# Sequence changes in a nanobody designed against a NIPSNAP family protein

The target is a NIPSNAP family protein from an Acidimicrobiia bacterium.

Target sequence: MAFYEYRRYQVVHGRMEELKDRFAEATIPMWKKAGIEPVAFFEPRIGDPNVLHYLLKWDDLGRREEIWEAFRVNPEWAAARKKSEENGPLLEGMTNEIWVPTDFSPMG

Starting nanobody, numbered sequentially along the chain: EVQLVESGGGLVQAGGSLRLSCAASGSIFDDATMGWYRQAPGKQRVVVASITDTGGARYSNSVKGRFTISRDNAKNTVYLQMNSLKPEDTAVYYCWLFEEFGDQYWGQGTQVTVSS

All structures and binding effects described here come from computation rather than measurement.

## 1. Asp30 to Glu and Phe98 to Leu

This mutant combines Asp30 to Glu in CDR1 with Phe98 to Leu in CDR3, and its predicted binding is stronger than that of the starting design. Neither residue at binder position 30 keeps a stable contact with the target. Phe98 lies against target Leu91, Gly93 and Met94, and the smaller leucine retains Leu91 and Met94. An aliphatic side chain may fit this hydrophobic patch better, although neither change is tested alone. The mutant becomes the baseline.

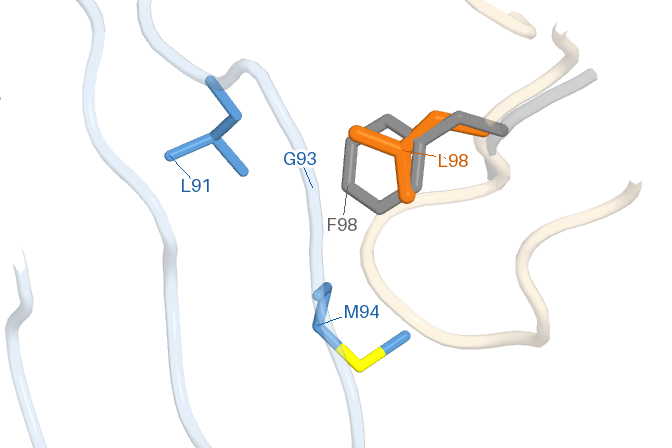
Phe98 to Leu near target Leu91, Gly93 and Met94, with the old side chain gray, the new one orange and target residues blue. In every panel, a dashed line is a polar contact in that particular model; the description keeps to bonds found in a majority of the models.

## 2. Gly56 to Val and Gly102 to Ser

Gly56 to Val in CDR2 and Gly102 to Ser in CDR3 are together predicted to be neutral for binding. Both glycines only graze the target, whereas Val56 rests on target Asn87 and Gly88, and Ser102 on target Arg72. Binder Leu98 and Gln104 also gain contact with target Gly93. The extra packing brings no evident benefit, and the baseline stands.

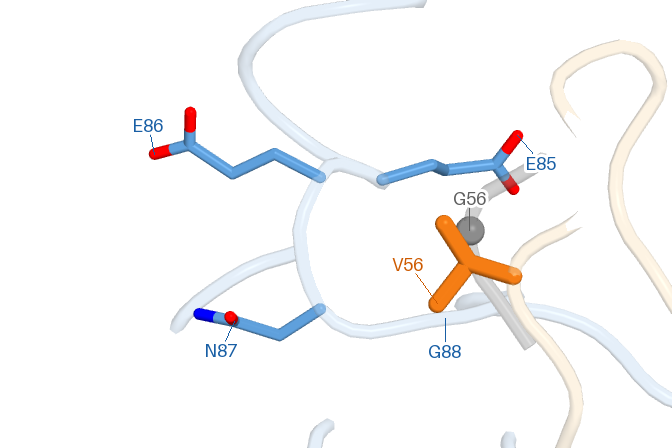
Gly56 to Val beside target Glu85, Glu86, Asn87 and Gly88.

## 3. Asp31 to Tyr, Ser50 to Lys, Thr52 to Trp and Phe101 to Asn

The mutant carrying Asp31 to Tyr, Ser50 to Lys, Thr52 to Trp and Phe101 to Asn, across all three CDRs, shows a large loss in computed affinity. It cannot be placed reliably on the target and is discarded. In the baseline, binder Phe101 sits among target Trp31, Trp68, Phe71 and Trp77, an aromatic pocket that a small polar asparagine would probably fill poorly. Losing the salt bridge from binder Asp31 to target Arg81, or crowding target Pro89 with larger CDR2 residues, could also contribute.

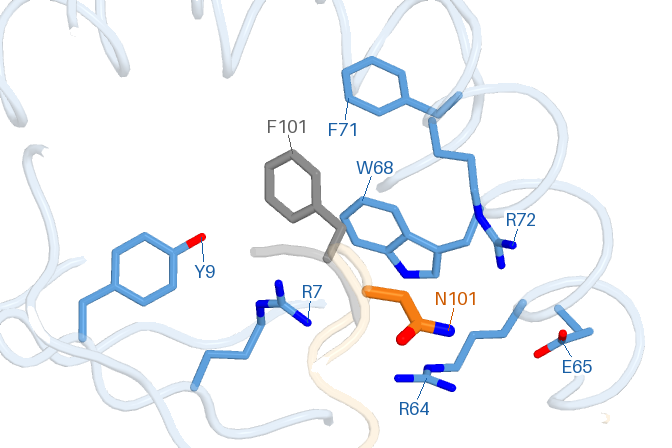
Phe101 to Asn with target Arg7, Tyr9, Trp68, Phe71 and Arg72.

## 4. Glu100 to Tyr

The Glu100 to Tyr change in CDR3 reduces predicted affinity. Glu100 forms a salt bridge with target Arg22 and a hydrogen bond with target Tyr9. Tyrosine instead hydrogen-bonds to target Arg22 and Glu85 and leans on Arg81. Meanwhile, binder Asp31 loses its salt bridge to that Arg81, and binder Phe101 loses contact with target Trp31. The neutral ring appears to be a poor replacement for the carboxylate and to disturb its neighbors, so Glu100 is retained.

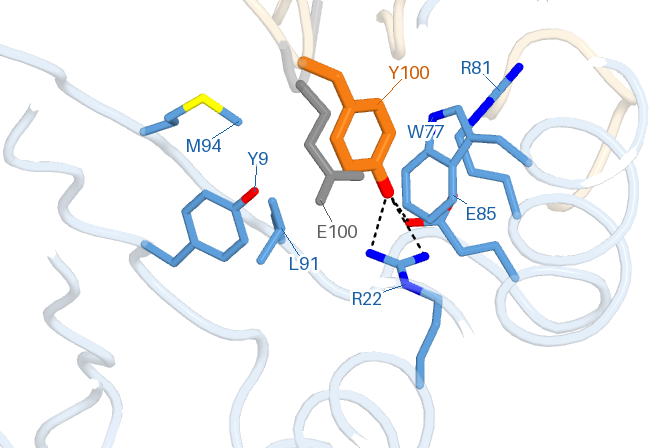
Glu100 to Tyr among target Tyr9, Arg22, Trp77, Arg81 and Glu85.

## 5. Gln104 to Ala

Following Gln104 to Ala in CDR3, the nanobody is predicted to bind far more weakly. Glutamine hydrogen-bonds to the backbone of target Met94, in a strand, while alanine only brushes that residue. New contact between binder Trp96 and target Gly93 does not compensate. Because the change is made alone, it suggests that this hydrogen bond is an important anchor. Gln104 stays.

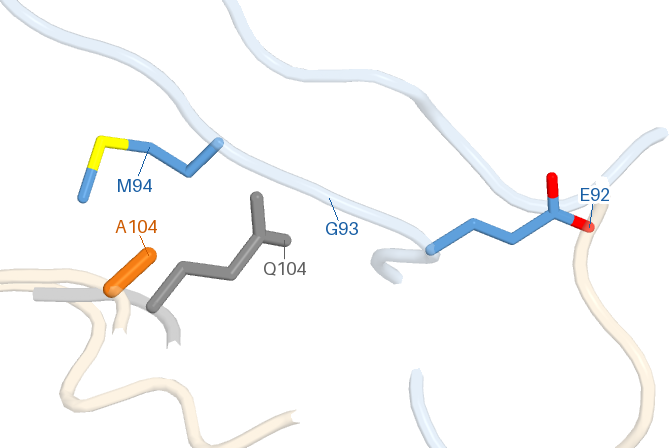
Gln104 to Ala beside target Glu92, Gly93 and Met94.

## 6. Arg58 to His and Glu100 to Tyr

Here Arg58 to His in CDR2 is assessed with Glu100 to Tyr, and modelled binding is weaker than the baseline's. His58 keeps contact with target Val12 and no longer approaches target Arg15. Tyr100 again gives up the salt bridge to target Arg22 and the hydrogen bond to Tyr9, with the same losses at binder Asp31 and Phe101. The tyrosine could account for the result, leaving the effect of histidine unresolved. Neither change is kept.

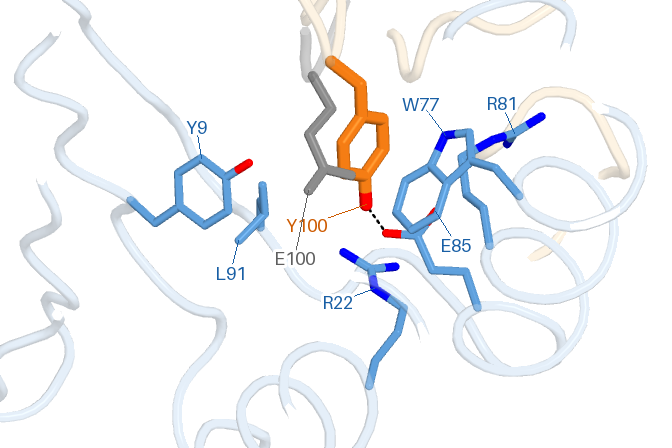
Glu100 to Tyr with target Tyr9, Arg22, Arg81, Glu85 and Leu91.

## 7. Asp31 to Phe and Arg58 to Leu

Asp31 to Phe with Arg58 to Leu is expected to be neutral relative to the baseline. Binder position 31 trades its salt bridge with target Arg81 for hydrophobic contact with Val73. Leu58 lies against target Val12 and Pro89, removing a positive charge near Arg15. Target Arg72 gains a salt bridge with binder Glu99 but loses contact with binder Phe29. These gains and losses may cancel, and the baseline is unchanged.

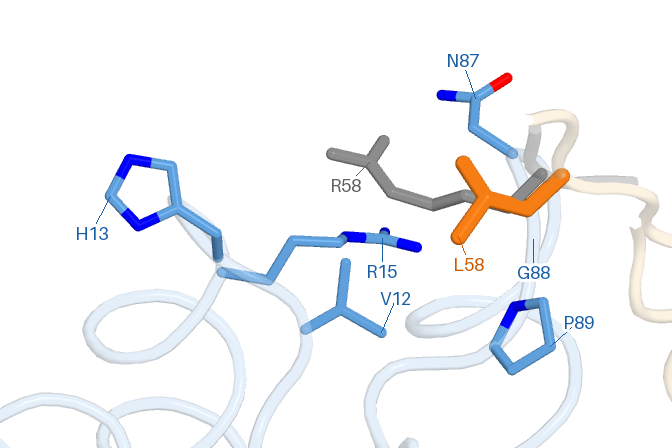
Arg58 to Leu near target Val12, Arg15 and Pro89.

## 8. Asp103 to Phe

The Asp103 to Phe mutant, altered in CDR3, shows a loss in predicted affinity. Aspartate makes only marginal contact with target Met94, and phenylalanine merely skims Met94 and Asn96. The contacts do not explain the loss. Asp103 is retained.

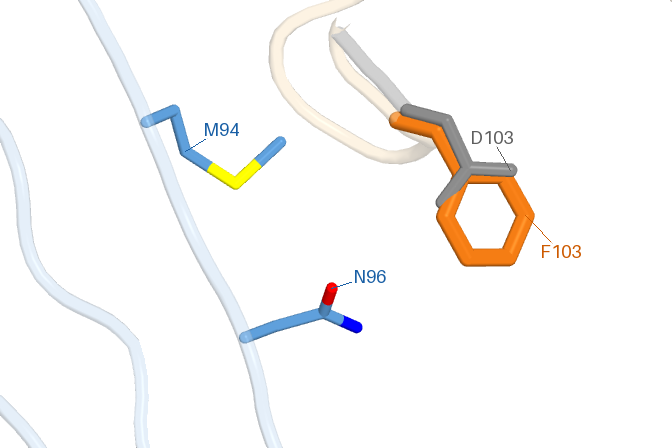
Asp103 to Phe near target Met94 and Asn96.

## 9. Thr52 to Ile and Asp53 to Trp

The CDR2 changes Thr52 to Ile and Asp53 to Trp are jointly neutral with respect to computed affinity. Ile52 keeps contact with target Glu85 and Pro89 but not Gly88. Trp53 lies against target Arg81 in place of a salt bridge, and that arginine gains a hydrogen bond with binder Thr33 while losing packing with binder Asp31. The arginine thus seems to accept an aromatic partner as well as an acidic one. The baseline stands.

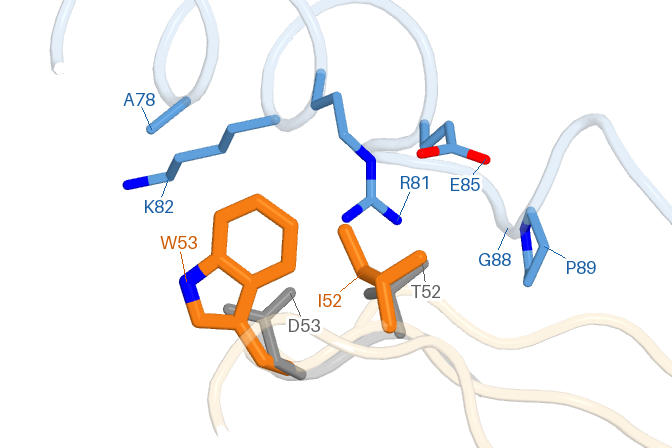
Thr52 to Ile and Asp53 to Trp with target Arg81, Glu85, Gly88 and Pro89.

## 10. Arg58 to Asn

Following Arg58 to Asn, the nanobody is predicted to bind more strongly. Arg58 contacts target Val12 and Arg15, bringing two positive charges close together. The shorter, neutral asparagine touches target Val12, Pro89 and Glu92 only lightly, so relief of repulsion is a plausible explanation. Histidine and leucine also avoid that repulsion, but their accompanying changes may mask any benefit. Asn58 joins Glu30 and Leu98 in the baseline.

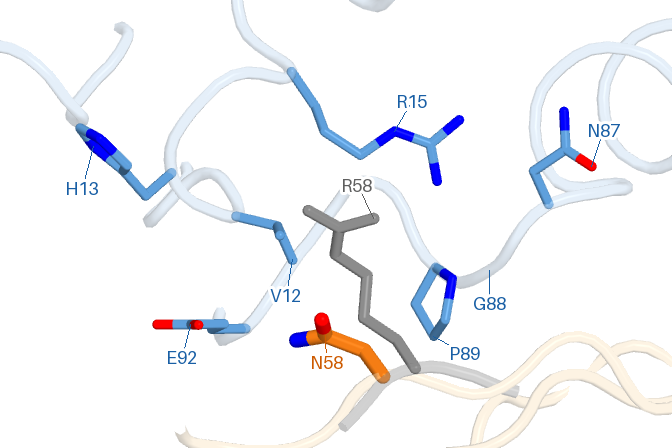
Arg58 to Asn near target Val12, Arg15, Pro89 and Glu92.

## 11. Thr33 to Val

The mutant assessed here is Thr33 to Val in CDR1, and its predicted binding is on par with the baseline's. Both of these similarly shaped side chains rest on target Pro89, in a loop, which suggests that the hydroxyl adds little. Thr33 stays.

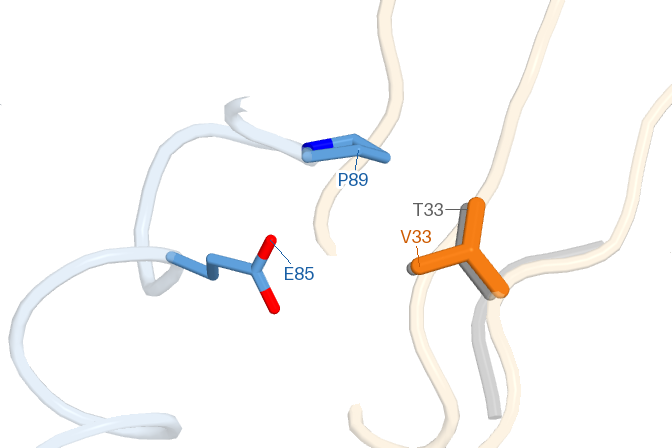
Thr33 to Val beside target Glu85 and Pro89.

## 12. Ala57 to Ile, Leu98 to Gln, Phe101 to Ala and Gly102 to Asp

Ala57 to Ile in CDR2, with Leu98 to Gln, Phe101 to Ala and Gly102 to Asp in CDR3, is predicted to be highly detrimental to binding. No reliable bound arrangement emerges, so the new contacts are unknown. In the baseline, binder Ala57 and Gly102 are peripheral, whereas Leu98 meets target Leu91 and binder Phe101 occupies the aromatic pocket. Removing those two hydrophobic side chains is a likely cause, though the four effects cannot be separated. None of the changes is kept.

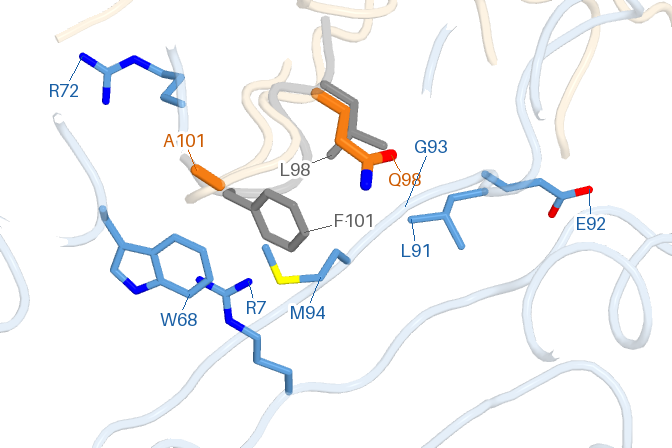
Phe101 to Ala and Leu98 to Gln with target Trp68, Arg72, Leu91 and Met94.

## 13. Thr33 to Val and Phe101 to Tyr

The mutant pairing Thr33 to Val with Phe101 to Tyr shows essentially no change in computed affinity. Val33 again rests on target Pro89. Tyr101 keeps the pocket contacts with target Trp31, Trp68, Phe71 and Trp77 and adds Arg7, but loses the packing and backbone hydrogen bond with Arg72. Since the valine is neutral alone, the pocket appears to accept either ring. The baseline is retained.

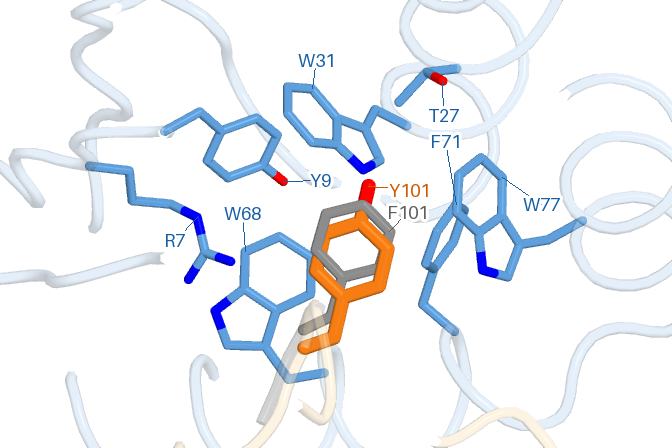
Phe101 to Tyr among target Arg7, Trp31, Trp68, Phe71 and Trp77.

## 14. Asp53 to Asn, Gly56 to Ser, Phe101 to Tyr and Gln104 to Lys

Combining Asp53 to Asn, Gly56 to Ser, Phe101 to Tyr and Gln104 to Lys greatly reduces predicted affinity. Asn53 holds target Arg81 by a hydrogen bond instead of a salt bridge, binder Ser56 bonds to the backbone of target Glu85 and Glu86, and binder Tyr101 stays in the pocket. Lys104 bonds to the backbone of target Glu92 rather than Met94, and binder Trp96 loses its contact with that glutamate. The missing Met94 bond echoes Gln104 to Ala and is a plausible cause, although it is not isolated here. The mutant is discarded.

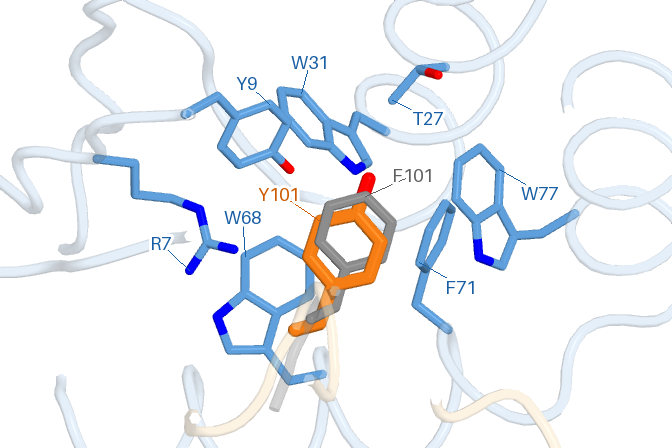
Phe101 to Tyr with target Tyr9, Thr27, Trp31, Trp68, Phe71 and Trp77.

## 15. Asp31 to Thr and Leu98 to Ala

Following Asp31 to Thr and Leu98 to Ala, the nanobody is expected to bind far more weakly. Thr31 still touches target Arg81 but cannot form a salt bridge, and binder Ala98 no longer reaches target Leu91. The nanobody shifts, gaining contacts with target Glu92 and Met94 but losing those from binder Thr33, Tyr37 and Thr54 to target Pro89, Glu92 and Lys82, respectively. Because replacing Asp31 is tolerated in mutant 7, lost bulk at position 98 is the likelier cause, though unproven. Neither change is kept.

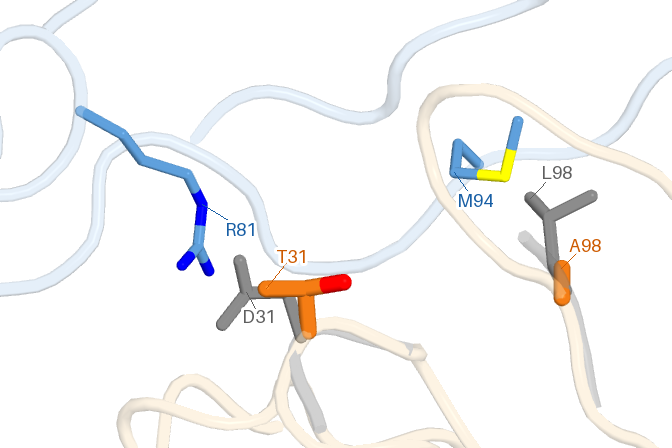
Asp31 to Thr and Leu98 to Ala near target Arg81 and Met94, with the old binder superimposed on the new pose.

## 16. Met34 to Val, Gly56 to Ala, Glu99 to Gln and Gly102 to Thr

This mutant carries Met34 to Val in CDR1, Gly56 to Ala in CDR2, and Glu99 to Gln and Gly102 to Thr in CDR3, and its predicted binding is stronger than the baseline's. Position 34 has no lasting target contact, and the other three touch only lightly before and after. Binder Phe101 gains a backbone hydrogen bond to target Arg7, while binder Asp31 moves its salt bridge from target Arg81 to Arg72, which loses contact with binder Phe29. The benefit may come indirectly from altered loop conformations, and no single change can be credited. All four are kept.

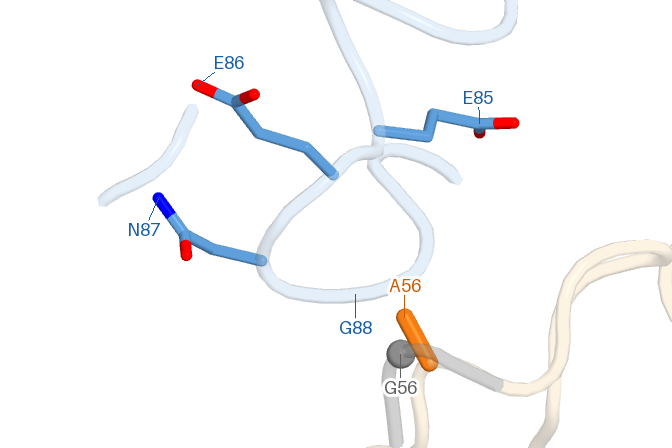
Gly56 to Ala beside target Glu85, Glu86, Asn87 and Gly88.

## Final design and target preferences

Mutant 16 is the best design overall, with a confidently modelled interface and far stronger predicted binding than the starting nanobody. Its new residues are Glu30, Val34, Ala56, Asn58, Leu98, Gln99 and Thr102.

Final sequence: EVQLVESGGGLVQAGGSLRLSCAASGSIFEDATVGWYRQAPGKQRVVVASITDTGAANYSNSVKGRFTISRDNAKNTVYLQMNSLKPEDTAVYYCWLLQEFTDQYWGQGTQVTVSS

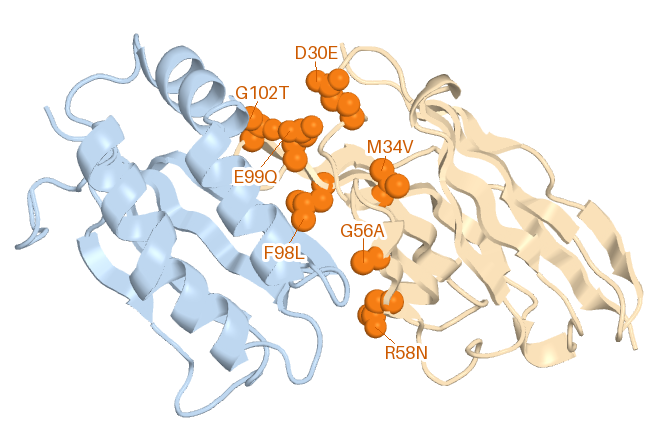
The final complex, with the target pale blue, the binder pale orange and side chains that differ from the start as orange spheres.

The predictions favor an interface carried by CDR3. Binder position 100 suits a glutamate that pairs with target Arg22 and Tyr9, and position 104 a glutamine that bonds to the backbone of target Met94. Binder position 101 takes phenylalanine or tyrosine in the aromatic pocket, and position 98 appears to need a hydrophobic residue such as leucine against target Leu91.

Around this core, binder Tyr37 and Trp96 engage target Glu92, and binder Asp31 and Asp53 pair with target arginines. Binder positions 31, 33, 52, 53 and 56 tolerate some variation, and a neutral asparagine is favored at 58. The predictions argue against arginine at 58, tyrosine at 100, phenylalanine at 103 and loss of the hydrogen bond at 104. Small or polar nonaromatic residues at 98 and 101 also appear unfavorable, although that evidence comes only from combined changes.